A nanobody against an ABM domain-containing protein

The surface this nanobody covers is a patch of helix, loop and a little strand on an ABM domain-containing protein from Actinomycetes. All structures and outcomes here are computed, and none has been tested by experiment.

Target: MSLTVVAECLAAPGYEDRLRTALEAMIEPSMEEPGCLSYRPYADLNQLGRMVIVEEWTDADALAAHFATAHFAHVEQVLSFVLAEPMTVRKLVAACVVGSPPHPGGEPTACVLVGLPPPRNMRRCAYLGKLMFSYSETSTRP

Starting binder: QVQLVESGGGLVQAEGSLRLSCLVSGDFSSSRSIGWYRQAPGKQREFVARISLEGETLYADSVRGRFTISKDNSKKTLYLQMGSLQPEDTAVYYCRLFLFDDYWGQGTQVTVSS

Structure prediction before any mutation:
């Protein structure tokens, strides 16, 4: 089951370019990891120095392997200096329902992304995220 | 878990000096930056200084030239050497370590008398 990760960063004043450069440098080495499906940093047009990274991983083990890489250890060091505030990280999976009454061999009738509880062994970067197509704070699983 | 314990606060006369210490213990990566914040009575916490693993430092304008941040990795201790202290520096001083989790110490009181 794939994981979608949404991470948000805010640069301290004067560190906007260093944050952007650090996140740009993460793209190639992250995409080279076997379990990385996508790794896309975006700049927030409404707030200078805020960036969002949208990531997709094949499974939780792939994400855990990402946290053990040298490129992650390096970016973690840079971010701890250049950020104005703690990162937020949301981990999301698809939650789907089947129509009622169930159709034989039926497809799910609706899916939303839901947050996961933090895993016990993550490097304290596992935050319970809330992201809904229509709402930013609600997680639902069928 | 990470624990941060500040010490070295006290009462000092204006133009005096103090050195604050922050002992870092627990289960964390030593690659992260650590810093000092302070909160004066009736005010919000404000940034004071930060030091990176490589020793790069950042200071708030209000303390630049008077305060020096340093660390001793072997003792897992962060220091703030405060010189030319003024009554406006009176505050509770906190050490802070963050990236994903946000850790604060309990704080140490610094009082600067005129």
């Amino acid at each position: 089951m794939s994981l979608t990760v949404v991470a948000e960063c805010l640069a301290a004043p004067g560190y906007e370019d260093r944050l952007r450069t650090a996140l740009e440098a993460m793209i190639e080495p992250s995409m080279e990891e076997p379990g990385c499906l996508s790794y896309r940093p975006y700049a927030d047009l409404n707030q200078l120095g805020r960036m969002v990274i949208v990531e997709e991983w094949t499974d939780a083990d792939a994400l855990a392997a990402h946290f053990a890489t040298a490129h992650f250890a390096h970016v973690e060091q840079v971010l701890s200096f250049v950020l104005a505030e703690p990162m937020t990280v949301r981990k999301l999976v698809a939650a789907c329902v089947v129509g009622s009454p169930p159709h034989p061999g039926g497809e799910p009738t609706a899916c939303v992304l839901v947050g996961l509880p933090p895993p016990r062994n993550m490097r304290r970067c596992a935050y319970l995220g809330k992201l809904m197509f229509s709402y930013s704070e609600t997680s639902t699983r069928p | 878990q990470v624990q941060l314990v500040e010490s070295g606060g006290g009462l000092v006369q204006a133009e005096g000096s103090l050195r604050l210490s922050c002992l870092v213990s627990g289960d964390f990566s030593s690659s992260r930056s650590i810093g000092w914040y302070r909160q004066a009575p009736g005010k919000q916490r404000e940034f004071v200084a930060r030091i990176s693993l490589e020793g790069e430092t950042l200071y708030a304008d209000s303390v630049r030239g008077r305060f020096t941040i340093s660390k001793d990795n072997s003792k897992k201790t962060l220091y703030l050497q405060m010189g030319s202290l003024q009554p406006e520096d009176t505050a509770v001083y906190y050490c802070r370590l963050f990236l994903f989790d946000d850790y604060w110490g309990q704080g140490t009181q610094v009082t600067v008398s005129s």

Numbering runs sequentially along each chain, not by an antibody scheme. The binder's loops CDR1, CDR2 and CDR3 meet the target's helical stretch around Glu76 to Phe81 and the loop from Leu83 to Met87. Substitutions are always in the binder, and each mutant is compared with the parent sequence, the best design so far.

Can you tell whether binding gets worse or better with p.Glu54Tyr/p.Phe100Val/p.Asp101Tyr? Prediction: Much worse, most likely. No reliable pose emerges. In the parent, CDR2's Glu54 hydrogen-bonds to target Gln77, while in CDR3 Asp101 only grazes the target and Phe100 rests on its Phe72, Met87 and Val89. Valine may be too small for that hydrophobic patch.

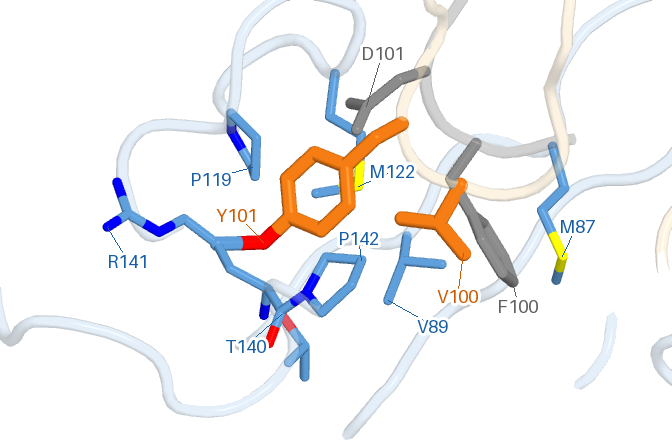
p.Phe100Val/p.Asp101Tyr near target Met87, Val89 and Thr140, with old side chains gray, new ones orange and target residues blue. Only one of the repeated predictions is pictured each time, with dashes for its possible hydrogen bonds; the text counts only contacts that most of the models share.

What happens to binding with p.Asp27Glu/p.Ser52Arg/p.Tyr103Asp? Prediction: It likely drops sharply. The mutant cannot be placed with confidence. Binder Asp27 and Tyr103 have no lasting contacts to lose, but CDR2's Ser52 lies against target Phe81, where a long arginine may not fit.

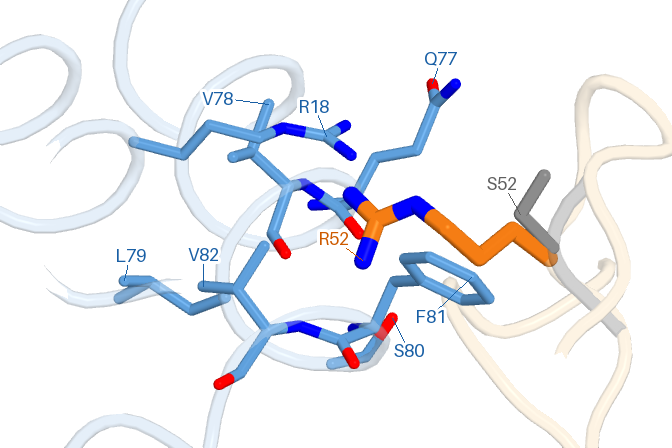
p.Ser52Arg overlaid on the parent's pose, near target Arg18 and Phe81.

How would binding shift if the binder took on p.Arg32Tyr/p.Asp101Tyr? Prediction: It would probably strengthen. At CDR1 position 32, a salt bridge to target Glu76 becomes a hydrogen bond, and the ring lies against both Glu76 and Ser80. Binder Tyr101 gains target Cys125, though Ser33 loses its bond to the target's Phe81 backbone. Added aromatic packing may explain the gain, and the pair enters the parent sequence.

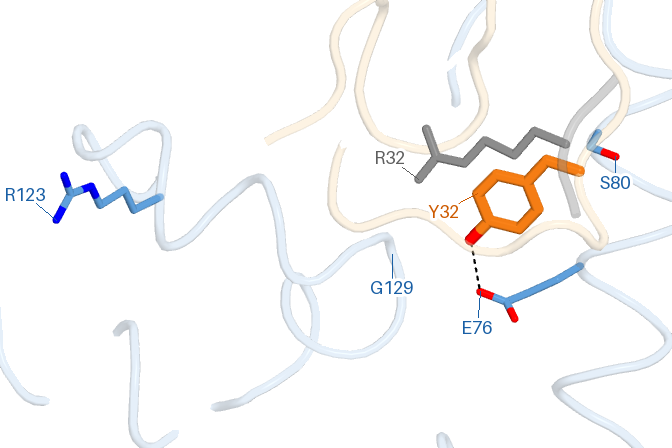
p.Arg32Tyr beside target Glu76 and Ser80.

Does p.Arg50Phe/p.Phe100Ile/p.Tyr101Asn make the association less stable? Prediction: Yes, far less stable. No convincing complex forms. CDR2's Arg50 normally hydrogen-bonds to the backbone of target Phe81 and Leu83, which a phenylalanine side chain cannot do. CDR3 also gives up two packing rings, so the cause is uncertain.

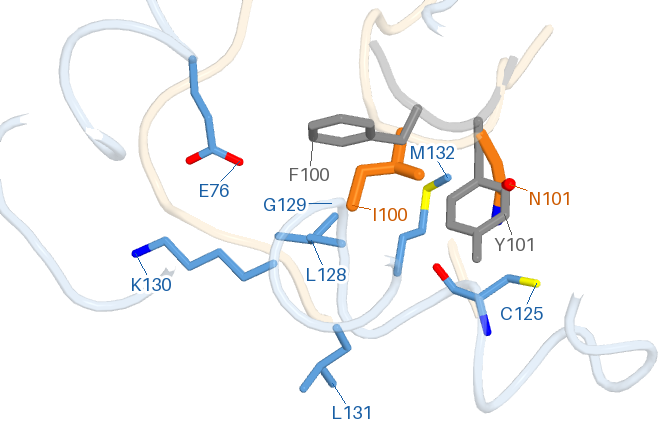
p.Phe100Ile/p.Tyr101Asn overlaid on the parent's pose, near target Glu76 and Cys125.

Suppose p.Tyr32Arg/p.Leu99Asn/p.Phe100Trp were introduced. What would happen to binding? Prediction: It would probably weaken greatly. The pose is unresolved. The starting binder accommodates Arg32, so suspicion falls on CDR3. Polar asparagine replaces a leucine touching target Glu76, Leu79 and Met87, and tryptophan may overfill the space by target Phe72.

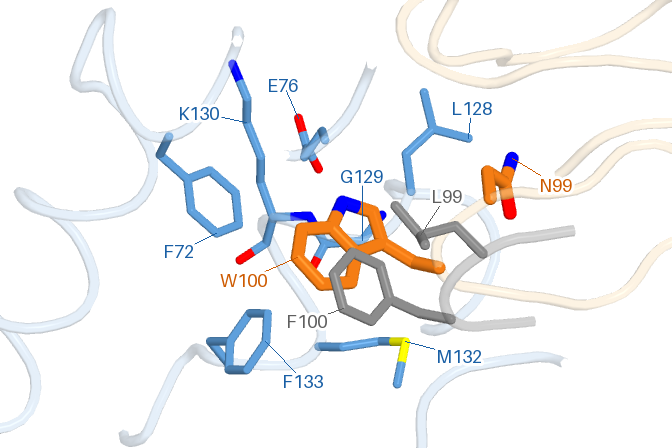
p.Leu99Asn/p.Phe100Trp overlaid on the parent's pose, near target Phe72 and Glu76.

Can p.Asp27Asn/p.Tyr32Lys/p.Glu56Asp be regarded as beneficial for engaging the target? Prediction: No, it is strongly detrimental. No dependable pose is found. Binder Asp27 makes only glancing contact, but lysine removes the ring lying on target Glu76 and Ser80. In CDR2, aspartate may be too short to keep Glu56's salt bridge with target Arg18.

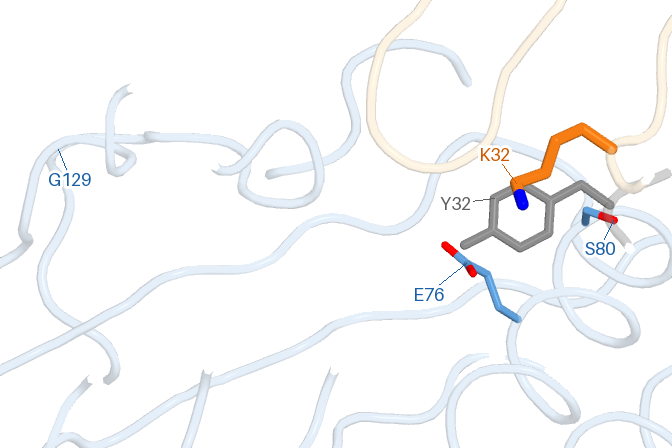
p.Tyr32Lys near target Glu76 and Ser80.

Does binding get worse or better with p.Ser33Gly/p.Leu99Val? Prediction: Worse, most likely. CDR1's Gly33 keeps a backbone hydrogen bond to target Ser80 but loses serine's second bond and its packing on Ser80 and Phe81. Binder Val99 keeps the backbone pairing with target Met87, while its packing moves from Met87 to Ser80. The smaller side chains may leave a looser fit.

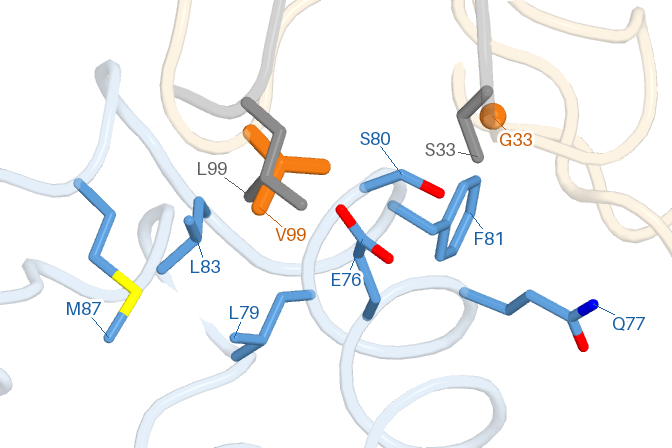
p.Ser33Gly/p.Leu99Val among target Leu79, Ser80, Phe81 and Met87.

What happens to binding with p.Ser33Ala/p.Tyr101Gly? Prediction: It likely goes down a long way. Binder Ala33 retains the packing and backbone bond but lacks the hydroxyl that bonds to target Ser80. Gly101 loses the contact with target Cys125 and may make CDR3 too flexible. Either could be responsible.

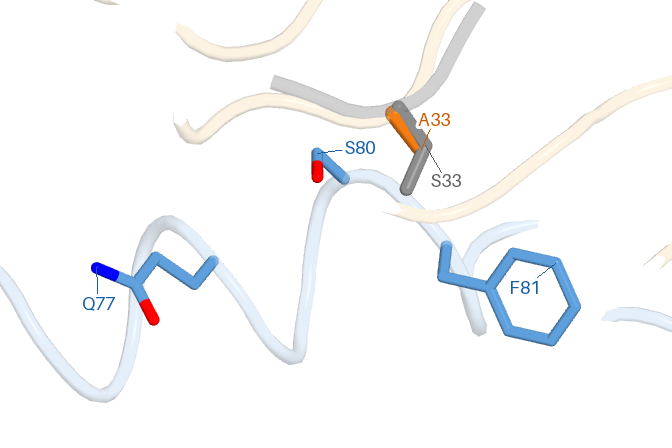
p.Ser33Ala beside target Ser80 and Phe81.

How would binding shift with p.Ser31Arg/p.Ser33Gly/p.Leu99Val? Prediction: It would probably strengthen. The last two substitutions are unfavorable as a pair, so the difference lies with CDR1's Arg31. Where serine simply touches target Gln77, arginine makes a backbone hydrogen bond, and binder Tyr32 and Leu53 also gain packing on Gln77. The loop may sit better on the helix, though the contacts do not show why arginine is needed. All three join the parent sequence.

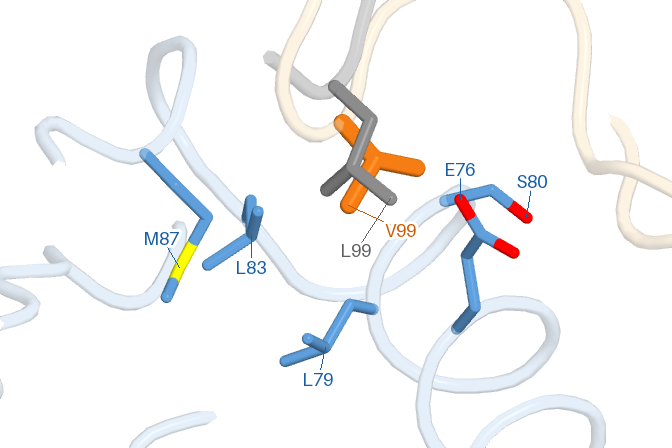
p.Leu99Val among target Glu76, Leu79, Ser80 and Met87.

Does p.Arg50Ser/p.Leu53Tyr/p.Phe100Met make the association less stable? Prediction: Yes, much less stable. The binder finds no clear position. Serine is probably too short for Arg50's bonds to the target backbone, tyrosine adds bulk beside target Gln77, and methionine replaces the ring against target Phe72.

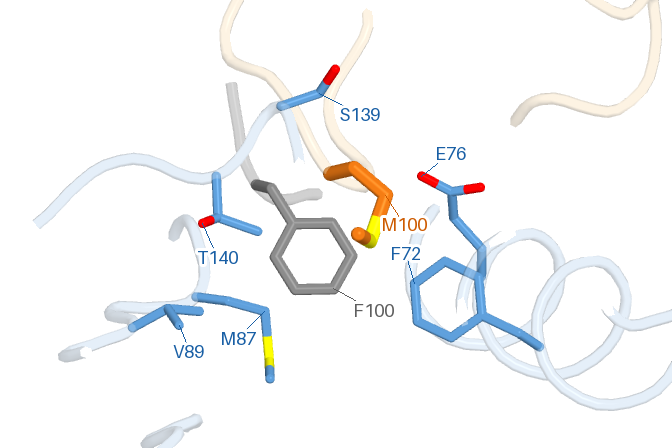
p.Phe100Met overlaid on the parent's pose, near target Phe72, Met87 and Val89.

Suppose the binder carried p.Arg31Thr/p.Arg50His. What would happen to binding? Prediction: It would probably weaken severely. No trustworthy pose remains. The change at 31 may disturb the contact with target Gln77, and histidine, although it can donate hydrogen bonds, lacks arginine's reach toward the target's Phe81 and Leu83 backbone.

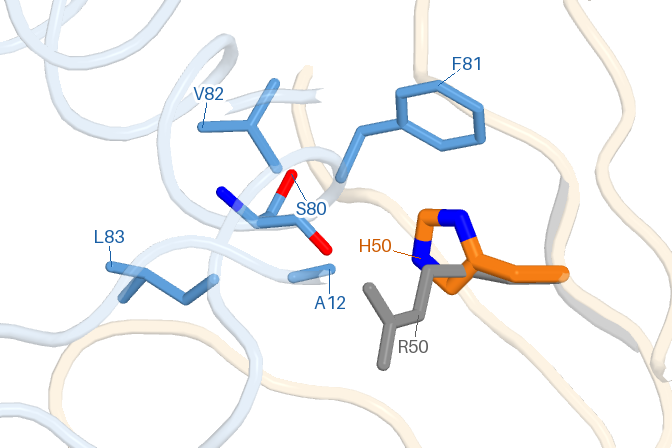
p.Arg50His overlaid on the parent's pose, near target Phe81 and Leu83.

Can p.Arg50Gln/p.Glu56Arg/p.Leu58Val be regarded as beneficial? Prediction: No, it is highly detrimental. The modelled complex is unreliable. All three original CDR2 residues touch target Phe81. Besides losing Arg50, the mutant puts a positive charge opposite target Arg18 and shortens the side chain that reaches target Tyr15.

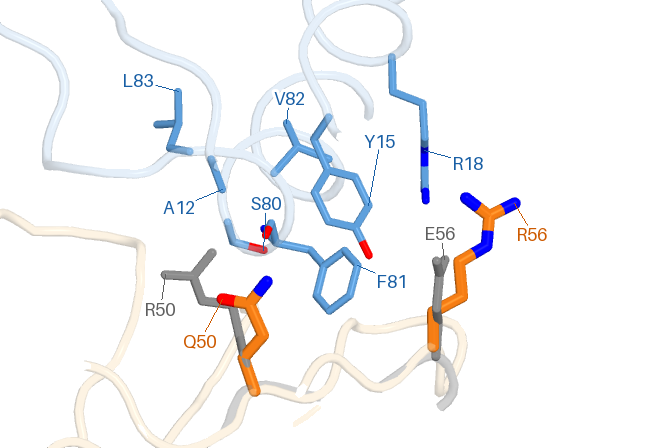
p.Arg50Gln/p.Glu56Arg overlaid on the parent's pose, near target Arg18, Phe81 and Leu83.

Is binding worse or better with p.Leu53Gly/p.Leu58Met? Prediction: Better, most likely. In CDR2, Gly53 gives up contact with target Gln77, while Met58 keeps target Tyr15 and Phe81 and adds Ala12. Binder Arg31 now packs against Gln77 instead of hydrogen-bonding to it. Methionine's longer reach is a plausible cause, though neither substitution is tried alone. Both pass into the parent sequence.

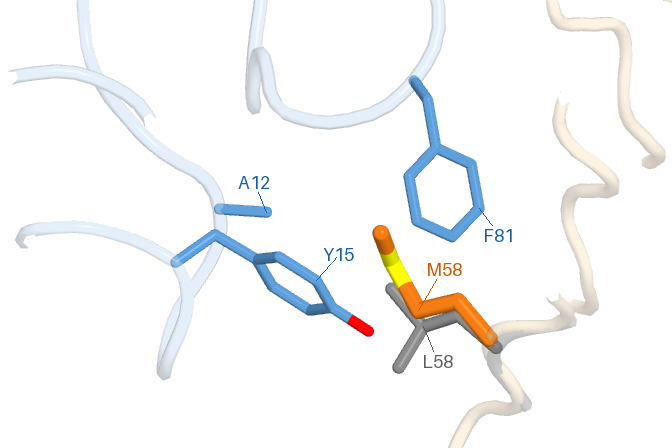
p.Leu58Met against target Ala12, Tyr15 and Phe81.

What happens to binding with p.Arg31Leu/p.Arg96Val? Prediction: It likely falls steeply. No pose is well supported. In the parent, Arg31 leans on target Gln77 and CDR3's Arg96 just brushes target Pro86. Such modest contacts do not explain so large a loss.

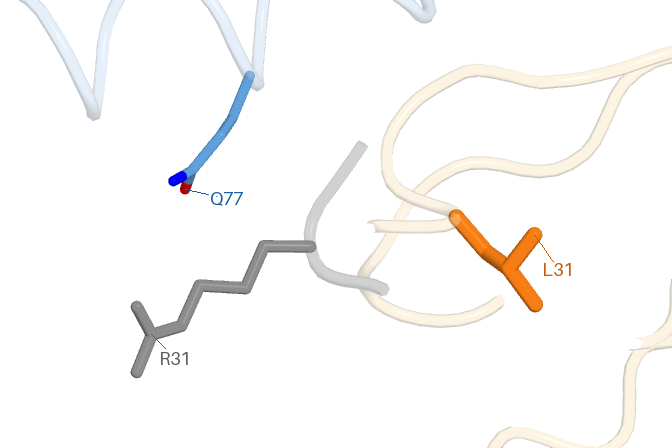
p.Arg31Leu overlaid on the parent's pose, near target Gln77.

How would binding shift with p.Tyr32Ala/p.Arg50Val/p.Ser52Asp? Prediction: It would likely weaken drastically. The binder has no settled placement. Alanine removes the ring spanning target Glu76, Gln77 and Ser80, valine cannot supply Arg50's hydrogen bonds, and aspartate puts a charge against target Phe81.

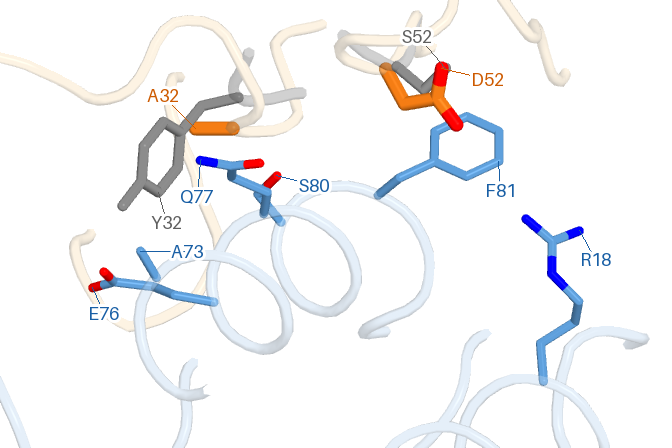
p.Tyr32Ala/p.Ser52Asp overlaid on the parent's pose, near target Glu76, Ser80 and Phe81.

Does p.Phe98Met/p.Tyr101Phe make the association less stable? Prediction: Yes, it becomes less stable. CDR3's Met98 still covers target Leu83 through Pro86, but Phe101 loses the contact that tyrosine now makes with target Arg141. The pose shifts, and binder Val99 leaves target Leu79. The ring at 98 or the hydroxyl at 101 may help seat the loop.

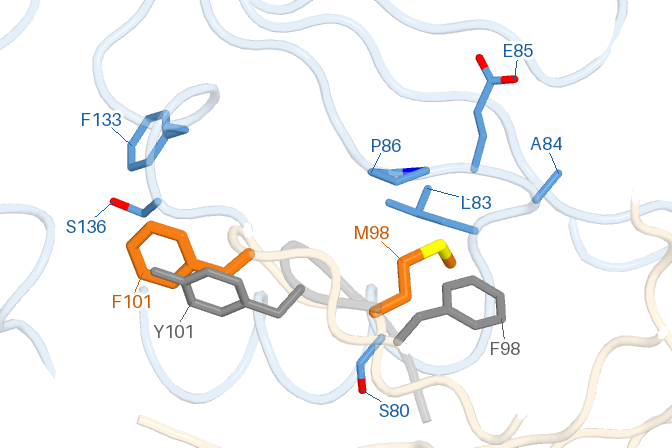
p.Phe98Met/p.Tyr101Phe with target Leu83, Ala84, Glu85 and Pro86.

The best design overall carries p.Ser31Arg/p.Arg32Tyr/p.Ser33Gly/p.Leu53Gly/p.Leu58Met/p.Leu99Val/p.Asp101Tyr. It is predicted to bind far better than the starting binder, with a confidently modelled interface.

Final binder: QVQLVESGGGLVQAEGSLRLSCLVSGDFSSRYGIGWYRQAPGKQREFVARISGEGETMYADSVRGRFTISKDNSKKTLYLQMGSLQPEDTAVYYCRLFVFYDYWGQGTQVTVSS

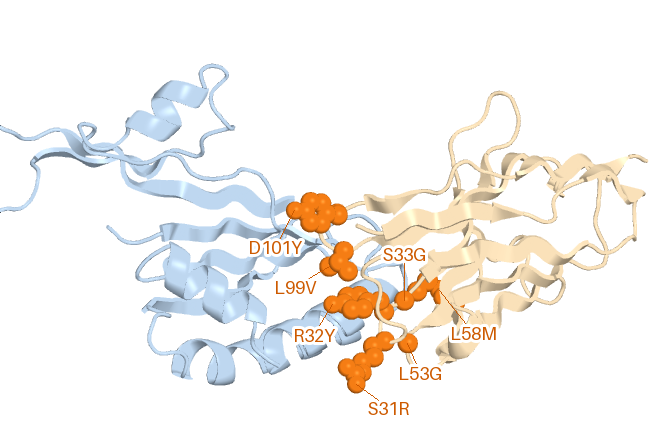
The whole final complex, with the target pale blue, the binder pale orange and side chains that differ from the start as orange spheres.

On the target's helix, the predictions favor binder Tyr32 across Glu76 and Ser80, with Arg31 at Gln77 and a backbone bond from position 33 to Ser80. Around target Phe81, they favor Arg50 bonding to the backbone, a small Ser52, Glu56 paired with target Arg18, and a long hydrophobic Met58. In CDR3, they favor Phe98 along the target loop, an aliphatic residue at 99 whose backbone pairs with target Met87, Phe100 on the Phe72 patch, and tyrosine at 101.

They disfavor replacing Arg50 or Phe100, since every mutant that does so loses its pose. They also disfavor charge at 52, a shortened or reversed charge at 56, and Gly33 with Val99 when position 31 is still serine. Because these substitutions come in groups, the evidence on any single one is suggestive rather than conclusive.